The surface of the XisI protein from an Acidobacteriota bacterium that this antibody Fv is modelled against takes in parts of strands, helices and the loops between them. It offers a mixture of hydrophobic, polar and charged side chains.

Target sequence: MDKLKKYREILRSIILRYANYNPSYSKTDWLPICDDERGEYLLVDVGWKENEERTYLTVFHFRIKNDKIYVEQDNTDASPVQQMLDAGVPKEDIVLAFYSPSHRKLTDFALA

Starting Fv: VH: QVQLQESGPGLVKPSETLSLTCTVSGSSLSVYIFHWVRQPPGKGLEGLGVIFFSDKSAYNSALMSRVTISKDNSKSQVSLKMSSLTAADTAVYYCARQGHNMALGVWGQGTTVTVSS VL: DIQMTQSPSSLSASLGDRVTISCSASQGYSRYLNWYQQKPDGTVKLLIYYHHRLASGVPSRFSGSGSGTDYTLTISSLQPEDIATYYCQQFDLFLATFGGGTKLEIK

The two are predicted to dock like this:
Amino acid sequence: MDKLKKYREILRSIILRYANYNPSYSKTDWLPICDDERGEYLLVDVGWKENEERTYLTVFHFRIKNDKIYVEQDNTDASPVQQMLDAGVPKEDIVLAFYSPSHRKLTDFALA
Amino acid sequence: QVQLQESGPGLVKPSETLSLTCTVSGSSLSVYIFHWVRQPPGKGLEGLGVIFFSDKSAYNSALMSRVTISKDNSKSQVSLKMSSLTAADTAVYYCARQGHNMALGVWGQGTTVTVSS
Amino acid sequence: DIQMTQSPSSLSASLGDRVTISCSASQGYSRYLNWYQQKPDGTVKLLIYYHHRLASGVPSRFSGSGSGTDYTLTISSLQPEDIATYYCQQFDLFLATFGGGTKLEIK
Repeated sequence: MDKLKKYREILRSIILRYANYNPSYSKTDWLPICDDERGEYLLVDVGWKENEERTYLTVFHFRIKNDKIYVEQDNTDASPVQQMLDAGVPKEDIVLAFYSPSHRKLTDFALA
Repeated sequence: QVQLQESGPGLVKPSETLSLTCTVSGSSLSVYIFHWVRQPPGKGLEGLGVIFFSDKSAYNSALMSRVTISKDNSKSQVSLKMSSLTAADTAVYYCARQGHNMALGVWGQGTTVTVSS
Repeated sequence: DIQMTQSPSSLSASLGDRVTISCSASQGYSRYLNWYQQKPDGTVKLLIYYHHRLASGVPSRFSGSGSGTDYTLTISSLQPEDIATYYCQQFDLFLATFGGGTKLEIK
């Protein structure tokens, strides 16, 4: 079993699951962007609010880098990291890149 | 939905040890960092300490000799112990969960502790 | 240790007014400045994280800005439910460090 193929499938599944939960009252789109070749997986909130303010922000950004999953952005109360663990990704293959290097040392996850 | 609820004795005597428990529902303790924060009457919020994924803790330097934060993953509980209480420790005590966005996104309702003879 | 200075400590404003609250740090280069709202009943919620991003469910009348050591929270049109005390917060290493708070009242 190719580990990186498994990780790509897990990350795609997470991105697509959350893209389907965008609230119906929202005027913005949650756009899934999955690039297996580059190992980049994003969920982007794009649009215009009711008061005509621009919305353009990253909800999730995961990367496959150095045979590990880098969690670059998580702007939710959800736990995509727990979903990765439940799907069988070991902690040593997950980098919590939204924490600074000093904060990562206080976790059980990979440093890099 | 995630909920945090503080519980503890309410009234405690000087020199005794305070024990508070934060019960966490709807959230794993293993992928989030938890904080204790207090607010003395008429004053602002003061961070007391934090417990990490690895069960390591960090504490407010002014209080570190008196404070211990621990957790029990099987009970979904985060605990605070504070020894050598004085009237200055009278406050509302909150637990809070640090989100992956580097902010305290979920707070308990707080529990009032009065230190009085 | 980082000292967080909020100003003003209290203010009164009319409904519909634009309100600005300031927060400054004595040292440090953190851009992870957060804003919290504490209602009169003691309930605390996150308003703004990373100095400018709205937390989920926060009305668009709230905004944050700033750079370096100086940051602001703005309410573009004050509403009755905005009666609260507002706190800025940073992490000093790992510990949450709060400003002194700004109590907002409606005249």

Nothing here comes from an experiment: the structures and all effects on binding are a model's predictions. Residues are numbered sequentially along each chain, without an antibody numbering scheme. Binder residues are marked heavy or light, and all others belong to the target. Each candidate is made from the parent, the best design so far, and compared with it.

## Candidate 1

The starting Fv has no reliable placement on the target, so its contacts are unknown. What follows from heavy V106T in CDR-H3 with light Y32R in CDR-L1?

Prediction: Computed affinity falls, and the parent stays. The placement remains uncertain, leaving no contacts to explain the result.

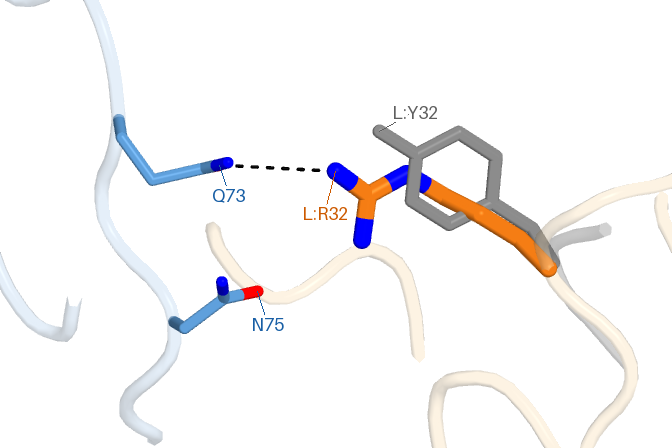
Light Y32R near target Q73 and N75, with the old binder laid onto the new pose, the old side chain gray, the new one orange and target residues blue. These views use one predicted model apiece and draw its polar contacts as dashes; some don't hold up in repeat predictions, and the text doesn't count them.

## Candidate 2

Light Y32 has no known partner. How does a larger aromatic ring, light Y32W, fare alone?

Prediction: Modelled affinity drops, so the mutation is discarded. The Fv still settles nowhere convincingly, and the cause is unclear.

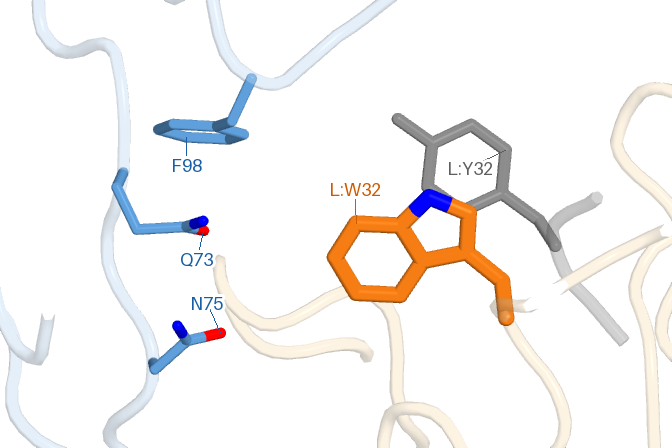
Light Y32W beside target Q73, N75 and F98.

## Candidate 3

Heavy Y32W, heavy F52L, heavy K56V and light F94L alter CDR-H1, CDR-H2 and CDR-L3, at positions with no established contacts. What is their joint effect?

Prediction: Together they lower predicted affinity, and none is kept. Without a dependable pose, no structural reason can be given.

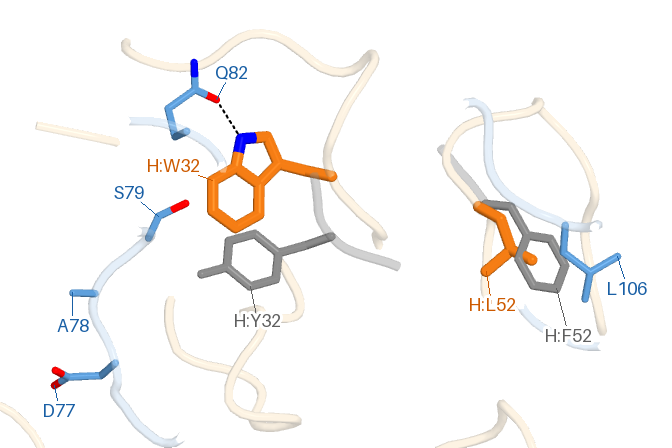
Heavy Y32W and F52L with target D77, A78, S79, Q82 and L106.

## Candidate 4

Heavy F53 and S54 are neighbours in CDR-H2, likewise without known partners. What happens with heavy F53M and S54N?

Prediction: Expected affinity rises sharply, and this becomes the parent. A credible pose appears, with heavy M53 against L96, T107 and F109. Heavy N54 rests on L106 and hydrogen-bonds to the K105 backbone, and both new residues bond through their own backbones to that of L106. Flexible methionine may fit this largely hydrophobic patch and let the main chains pair, though neither mutation is tested alone.

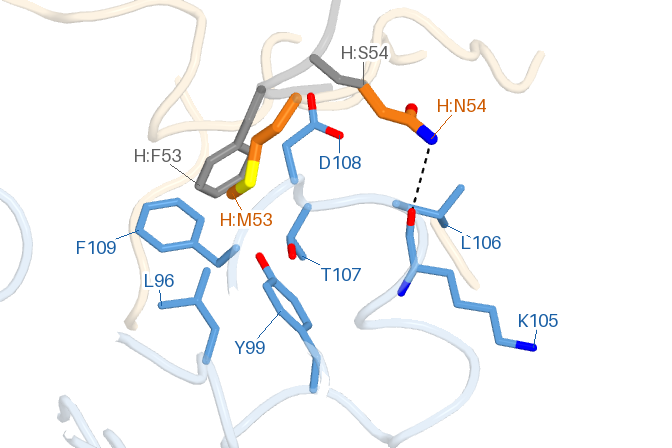
Heavy F53M and S54N among target L96, K105, L106, T107 and F109.

## Candidate 5

The heavy S30 backbone bonds to K91, and light Y32 grazes Q73. Light R53, in CDR-L2, forms a salt bridge with D45 and a hydrogen bond to the N75 backbone. How do heavy S30N, light Y32W and light R53K compare?

Prediction: Computed affinity falls steeply, and the parent stands. Light K53 keeps the salt bridge and meets L57 but lacks the N75 bond. Heavy N30 only brushes K91 and F109, as light W32 does Q73 and N75. The lost hydrogen bonds probably contribute.

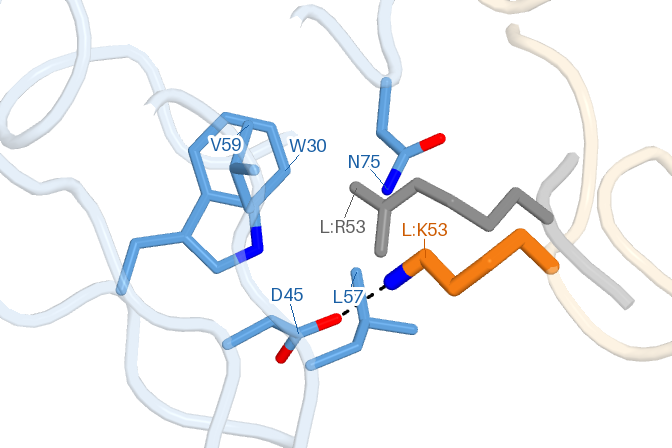
Light R53K with target W30, D45, L57, V59 and N75.

## Candidate 6

In CDR-H1, heavy S30 bonds to K91 while heavy V31 lies against L85 and F109. What do heavy S30A and V31A do?

Prediction: There is a large fall in modelled affinity, so both are dropped. Heavy A30 loses the K91 bond, and heavy A31 reaches F109 but not L85. Heavy M53 also leaves F109, suggesting that smaller side chains loosen the hydrophobic cluster.

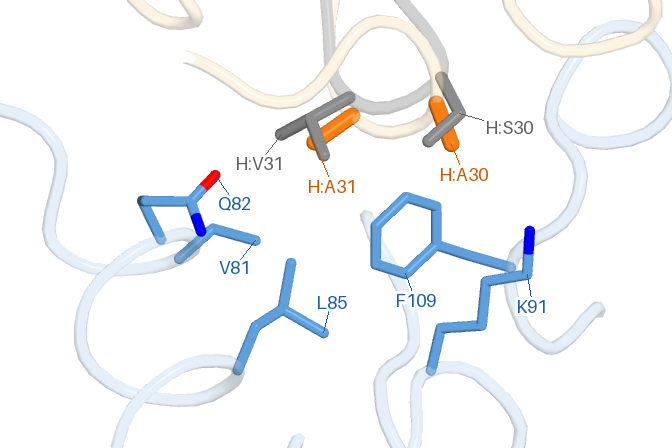
Heavy V31A and S30A near target V81, Q82, L85, K91 and F109.

## Candidate 7

Heavy N54 holds the K105 and L106 backbone. Light Y49, a framework residue, lies along N75 and T76 and bonds to the N75 backbone. Where do heavy N54E and light Y49L lead?

Prediction: Expected affinity declines, and the parent is retained. Heavy E54 merely skims D108, and light L49 has no lasting partner. The pose shifts, giving heavy R97 a salt bridge with D77 that apparently cannot repay the lost backbone bonds.

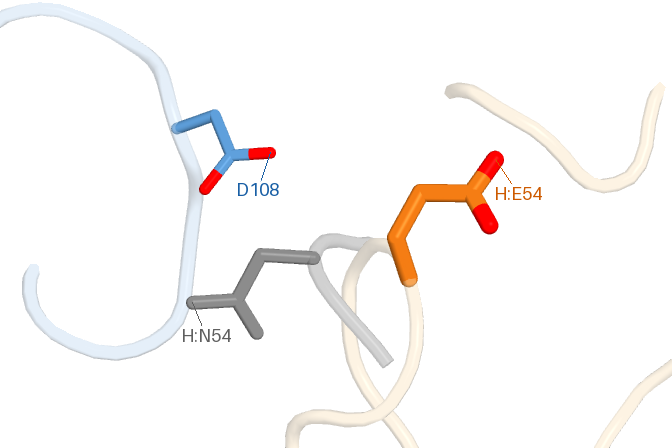
Heavy N54E near target D108, with the old binder laid onto the new pose.

## Candidate 8

Light Y50, in CDR-L2, leans on N75. What is the effect of light Y50E?

Prediction: Computed affinity falls a long way, so tyrosine stays. Glutamate finds no stable contact, and CDR-H1 trades its hold on K91, L85 and F109 for A78, S79 and V81. The ring likely helps seat the whole Fv.

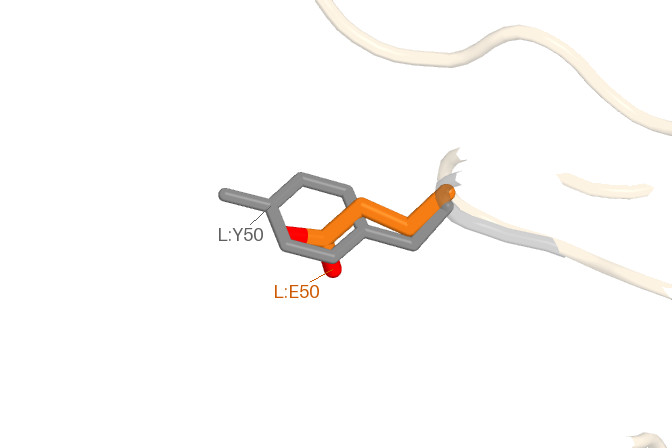
Light Y50E, with the old binder laid onto the new pose and no target residue near enough to draw.

## Candidate 9

Light R53 engages both D45 and the N75 backbone. What does light R53K do by itself?

Prediction: Modelled affinity drops sharply, and the mutation is set aside. The D45 salt bridge survives, but the N75 bond goes, and heavy M53 loses L96 and F109. Positive charge seems insufficient here: lysine lacks the broad, flat end with which arginine can serve several partners.

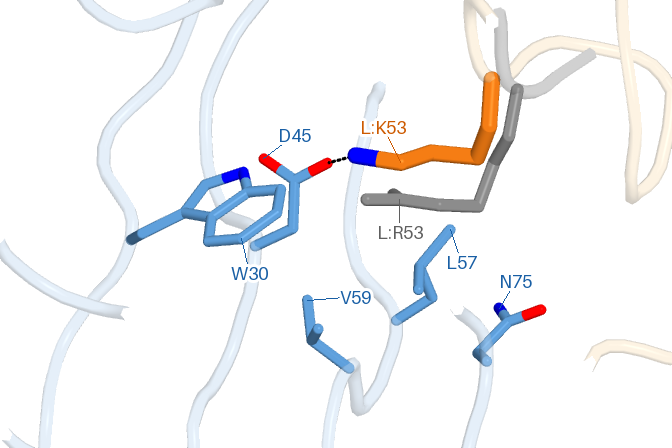
Light R53K amid target W30, D45, L57, V59 and N75.

## Candidate 10

Heavy N101, in CDR-H3, nestles against N75 and T76 and hydrogen-bonds to the T76 backbone. How does heavy N101K fare?

Prediction: A steep fall in computed affinity leaves the parent in place. Lysine touches only N75, and the pose moves, costing CDR-H1 its contacts with S79, L85 and K91. The side chain is probably too long to reproduce asparagine's bond.

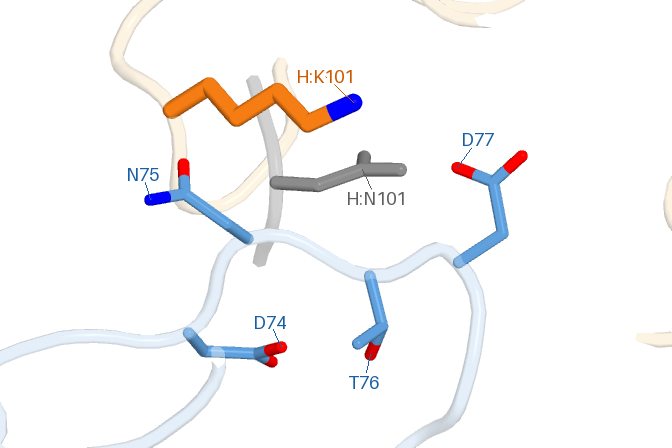
Heavy N101K beside target D74, N75, T76 and D77.

## Candidate 11

What if the same asparagine, with its bond to T76, gives way to a polar ring in heavy N101H?

Prediction: Expected affinity falls, and asparagine is kept. Histidine contacts N75, T76 and D77, and its backbone bonds to that of D74. However, the T76 bond disappears, along with bonds from light R53 to N75 and light S56 to D77. The ring may disturb how both chains meet this loop.

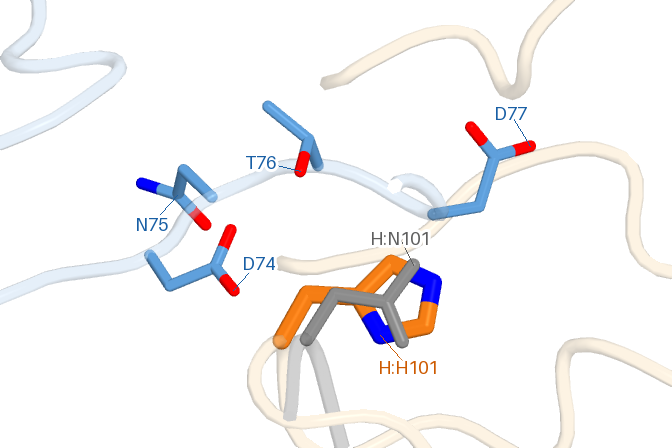
Heavy N101H beside target D74, N75, T76 and D77.

## Candidate 12

Heavy I33, in CDR-H1, sits against Y99. What comes of heavy I33Y?

Prediction: Modelled affinity rises, making this the parent. Tyrosine also sits against Y99, while heavy M53 exchanges L96 for D108 and heavy K56 leaves L106. These contacts do not clearly explain the gain, although a hydroxyl could suit the nearby H103.

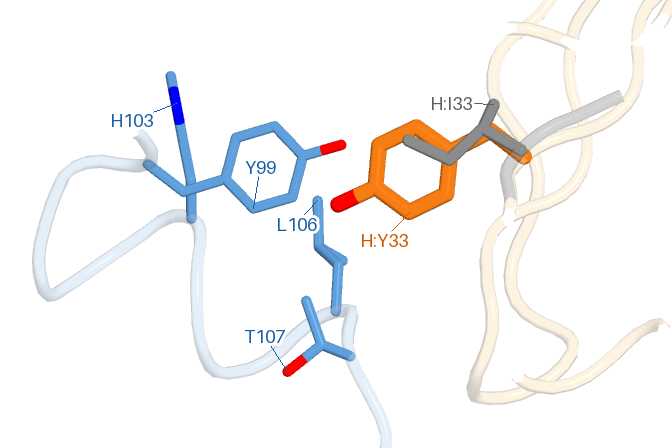
Heavy I33Y with target Y99, H103, L106 and T107.

## Candidate 13

Heavy Y32 hydrogen-bonds to S79, heavy N54 to the K105 and L106 backbone, and light Y49 to the backbone at N75 and D77. What results from heavy Y32F, heavy N54H and light Y49L?

Prediction: Computed affinity falls greatly, and none carries forward. Heavy F32 touches S79 but has no hydroxyl to bond with it. Heavy H54 bonds to L106 but not K105, and light L49 again lacks a steady partner. Lost polar contacts plausibly add up, though each mutation's share is unknown.

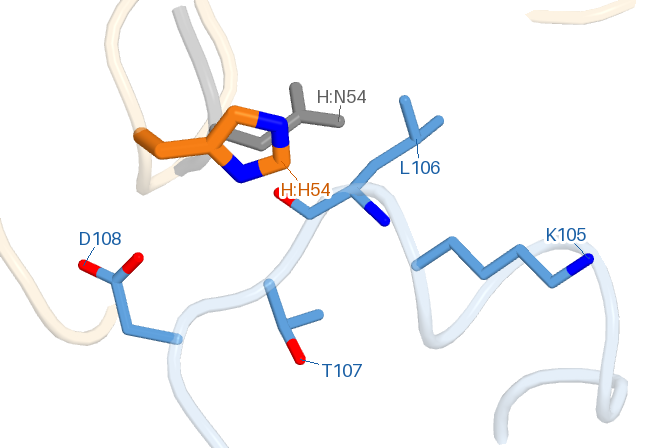
Heavy N54H near target K105, L106, T107 and D108.

## Candidate 14

Heavy S30 bonds to K91, heavy M102 in CDR-H3 lies on F98 and Y99, and light Y32 hardly reaches Q73. How do heavy S30T, heavy M102F and light Y32R perform?

Prediction: Expected affinity goes up, and all three enter the parent. Heavy T30 keeps the K91 bonds and adds contact with D108, heavy F102 sets a ring against F98 and Y99, and light R32 hydrogen-bonds to Q73 and N75. Any of these could help. Light Y32R also appears in candidate 1, so its value may depend on the accompanying residues.

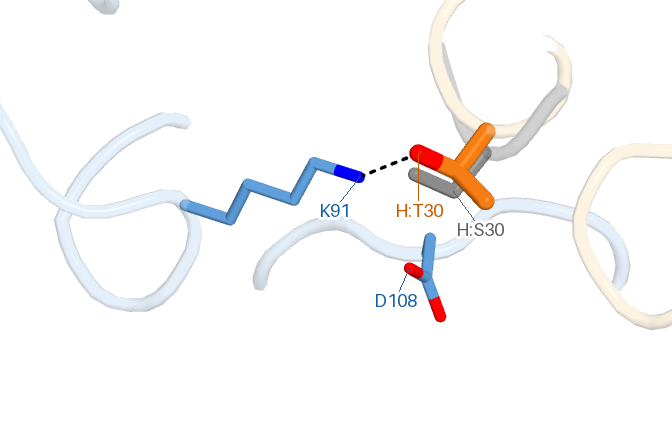
Heavy S30T with target K91 and D108.

## Candidate 15

Heavy N101 still contacts N75 and bonds to the T76 backbone. What about heavy N101D, similar in shape but charged?

Prediction: Modelled affinity plunges, so the parent is unchanged. Aspartate stays against N75 and T76 without the hydrogen bond. Lysine and histidine lose that bond too, which suggests the site needs a precisely placed donor.

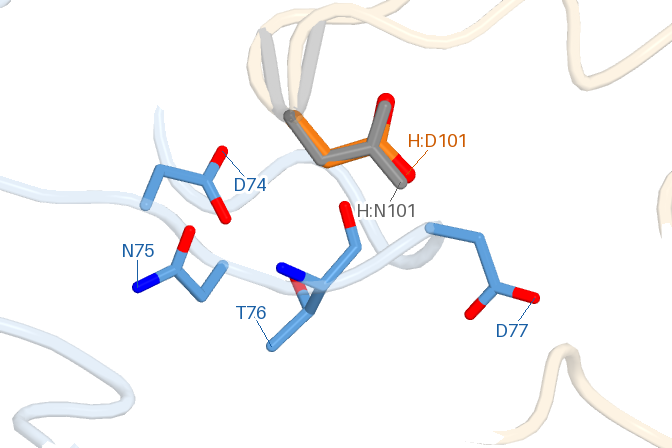
Heavy N101D beside target D74, N75, T76 and D77.

## Candidate 16

Heavy F52, in CDR-H2, covers L106, while light Y49 lies along N75 and T76 and bonds to the N75 backbone. What follows from heavy F52V and light Y49R?

Prediction: Computed affinity suffers a large fall, and both are rejected. Valine scarcely reaches L106. Arginine bonds to N75 but gives up T76. Losing aromatic surface at either site may outweigh the added hydrogen bonding.

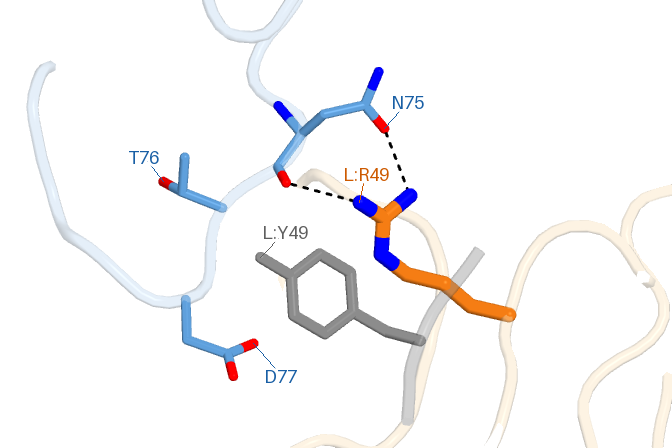
Light Y49R with target N75, T76 and D77.

## Candidate 17

Heavy Y33 touches Y99 and bonds to H103, and heavy N54 holds the K105 and L106 backbone. In CDR-L2, light H52 meets K49, while light R53 engages D45, L57 and N75. What do heavy Y33E, heavy N54S, light H52N and light R53Y do together?

Prediction: Expected affinity rises, and all four are kept. Heavy E33 hydrogen-bonds to Y99 and H103, and heavy S54, the starting residue restored, bonds to the L106 backbone. Light N52 bonds to target E53. Light Y53 bonds to D45 and lies against it and L57, perhaps supplying a flat surface that lysine lacks. No single mutation can take the credit.

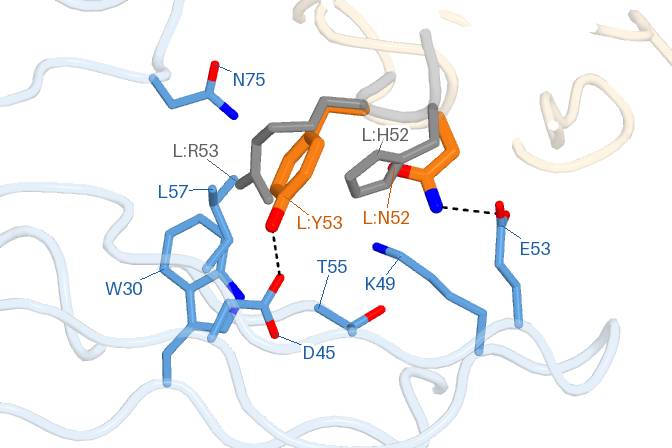
Light R53Y and H52N among target D45, K49, E53, L57 and N75.

## What the target favors

Candidate 17 is the best design overall, with a confidently modelled interface and predicted affinity far above the start. It carries heavy S30T, I33E, F53M and M102F, with light Y32R, H52N and R53Y.

Final Fv: VH: QVQLQESGPGLVKPSETLSLTCTVSGSSLTVYEFHWVRQPPGKGLEGLGVIFMSDKSAYNSALMSRVTISKDNSKSQVSLKMSSLTAADTAVYYCARQGHNFALGVWGQGTTVTVSS VL: DIQMTQSPSSLSASLGDRVTISCSASQGYSRRLNWYQQKPDGTVKLLIYYHNYLASGVPSRFSGSGSGTDYTLTISSLQPEDIATYYCQQFDLFLATFGGGTKLEIK

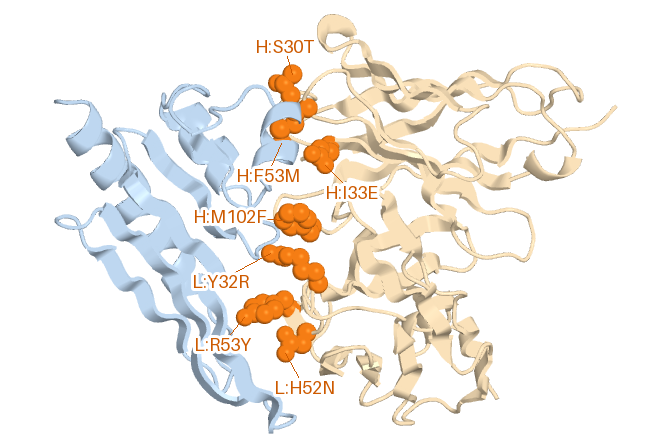
The whole final complex, with the target pale blue, the binder pale orange and side chains that differ from the start as orange spheres.

The predictions favor hydrophobic heavy-chain residues over the target's nonpolar patches: heavy V31 on L85 and F109, heavy F52 on L106, heavy M53 among L96, Y99 and F109, and heavy F102 on F98 and Y99. Beside these, they favor serine or asparagine at heavy 54 to pair with the L106 backbone, and hydrogen-bonding side chains at heavy 30, 32 and 33 for K91, S79 and H103 respectively.

Around target N75 and T76, the clearest preferences, each tested by single mutations, are asparagine at heavy 101 and tyrosine over glutamate at light 50. Light Y49 and R32 also hold this loop in the best design. At light 53, the favored residues are flat and able to bond with D45, whether charged or not.

The predictions argue against lysine at light 53 and against lysine, histidine or aspartate at heavy 101. Less directly, because the mutations come in groups, they discourage shrinking heavy 31 or 52 and removing the ring at light 49. A similar charge or shape is a poor guide here when the swap gives up a hydrogen bond to the target's backbone.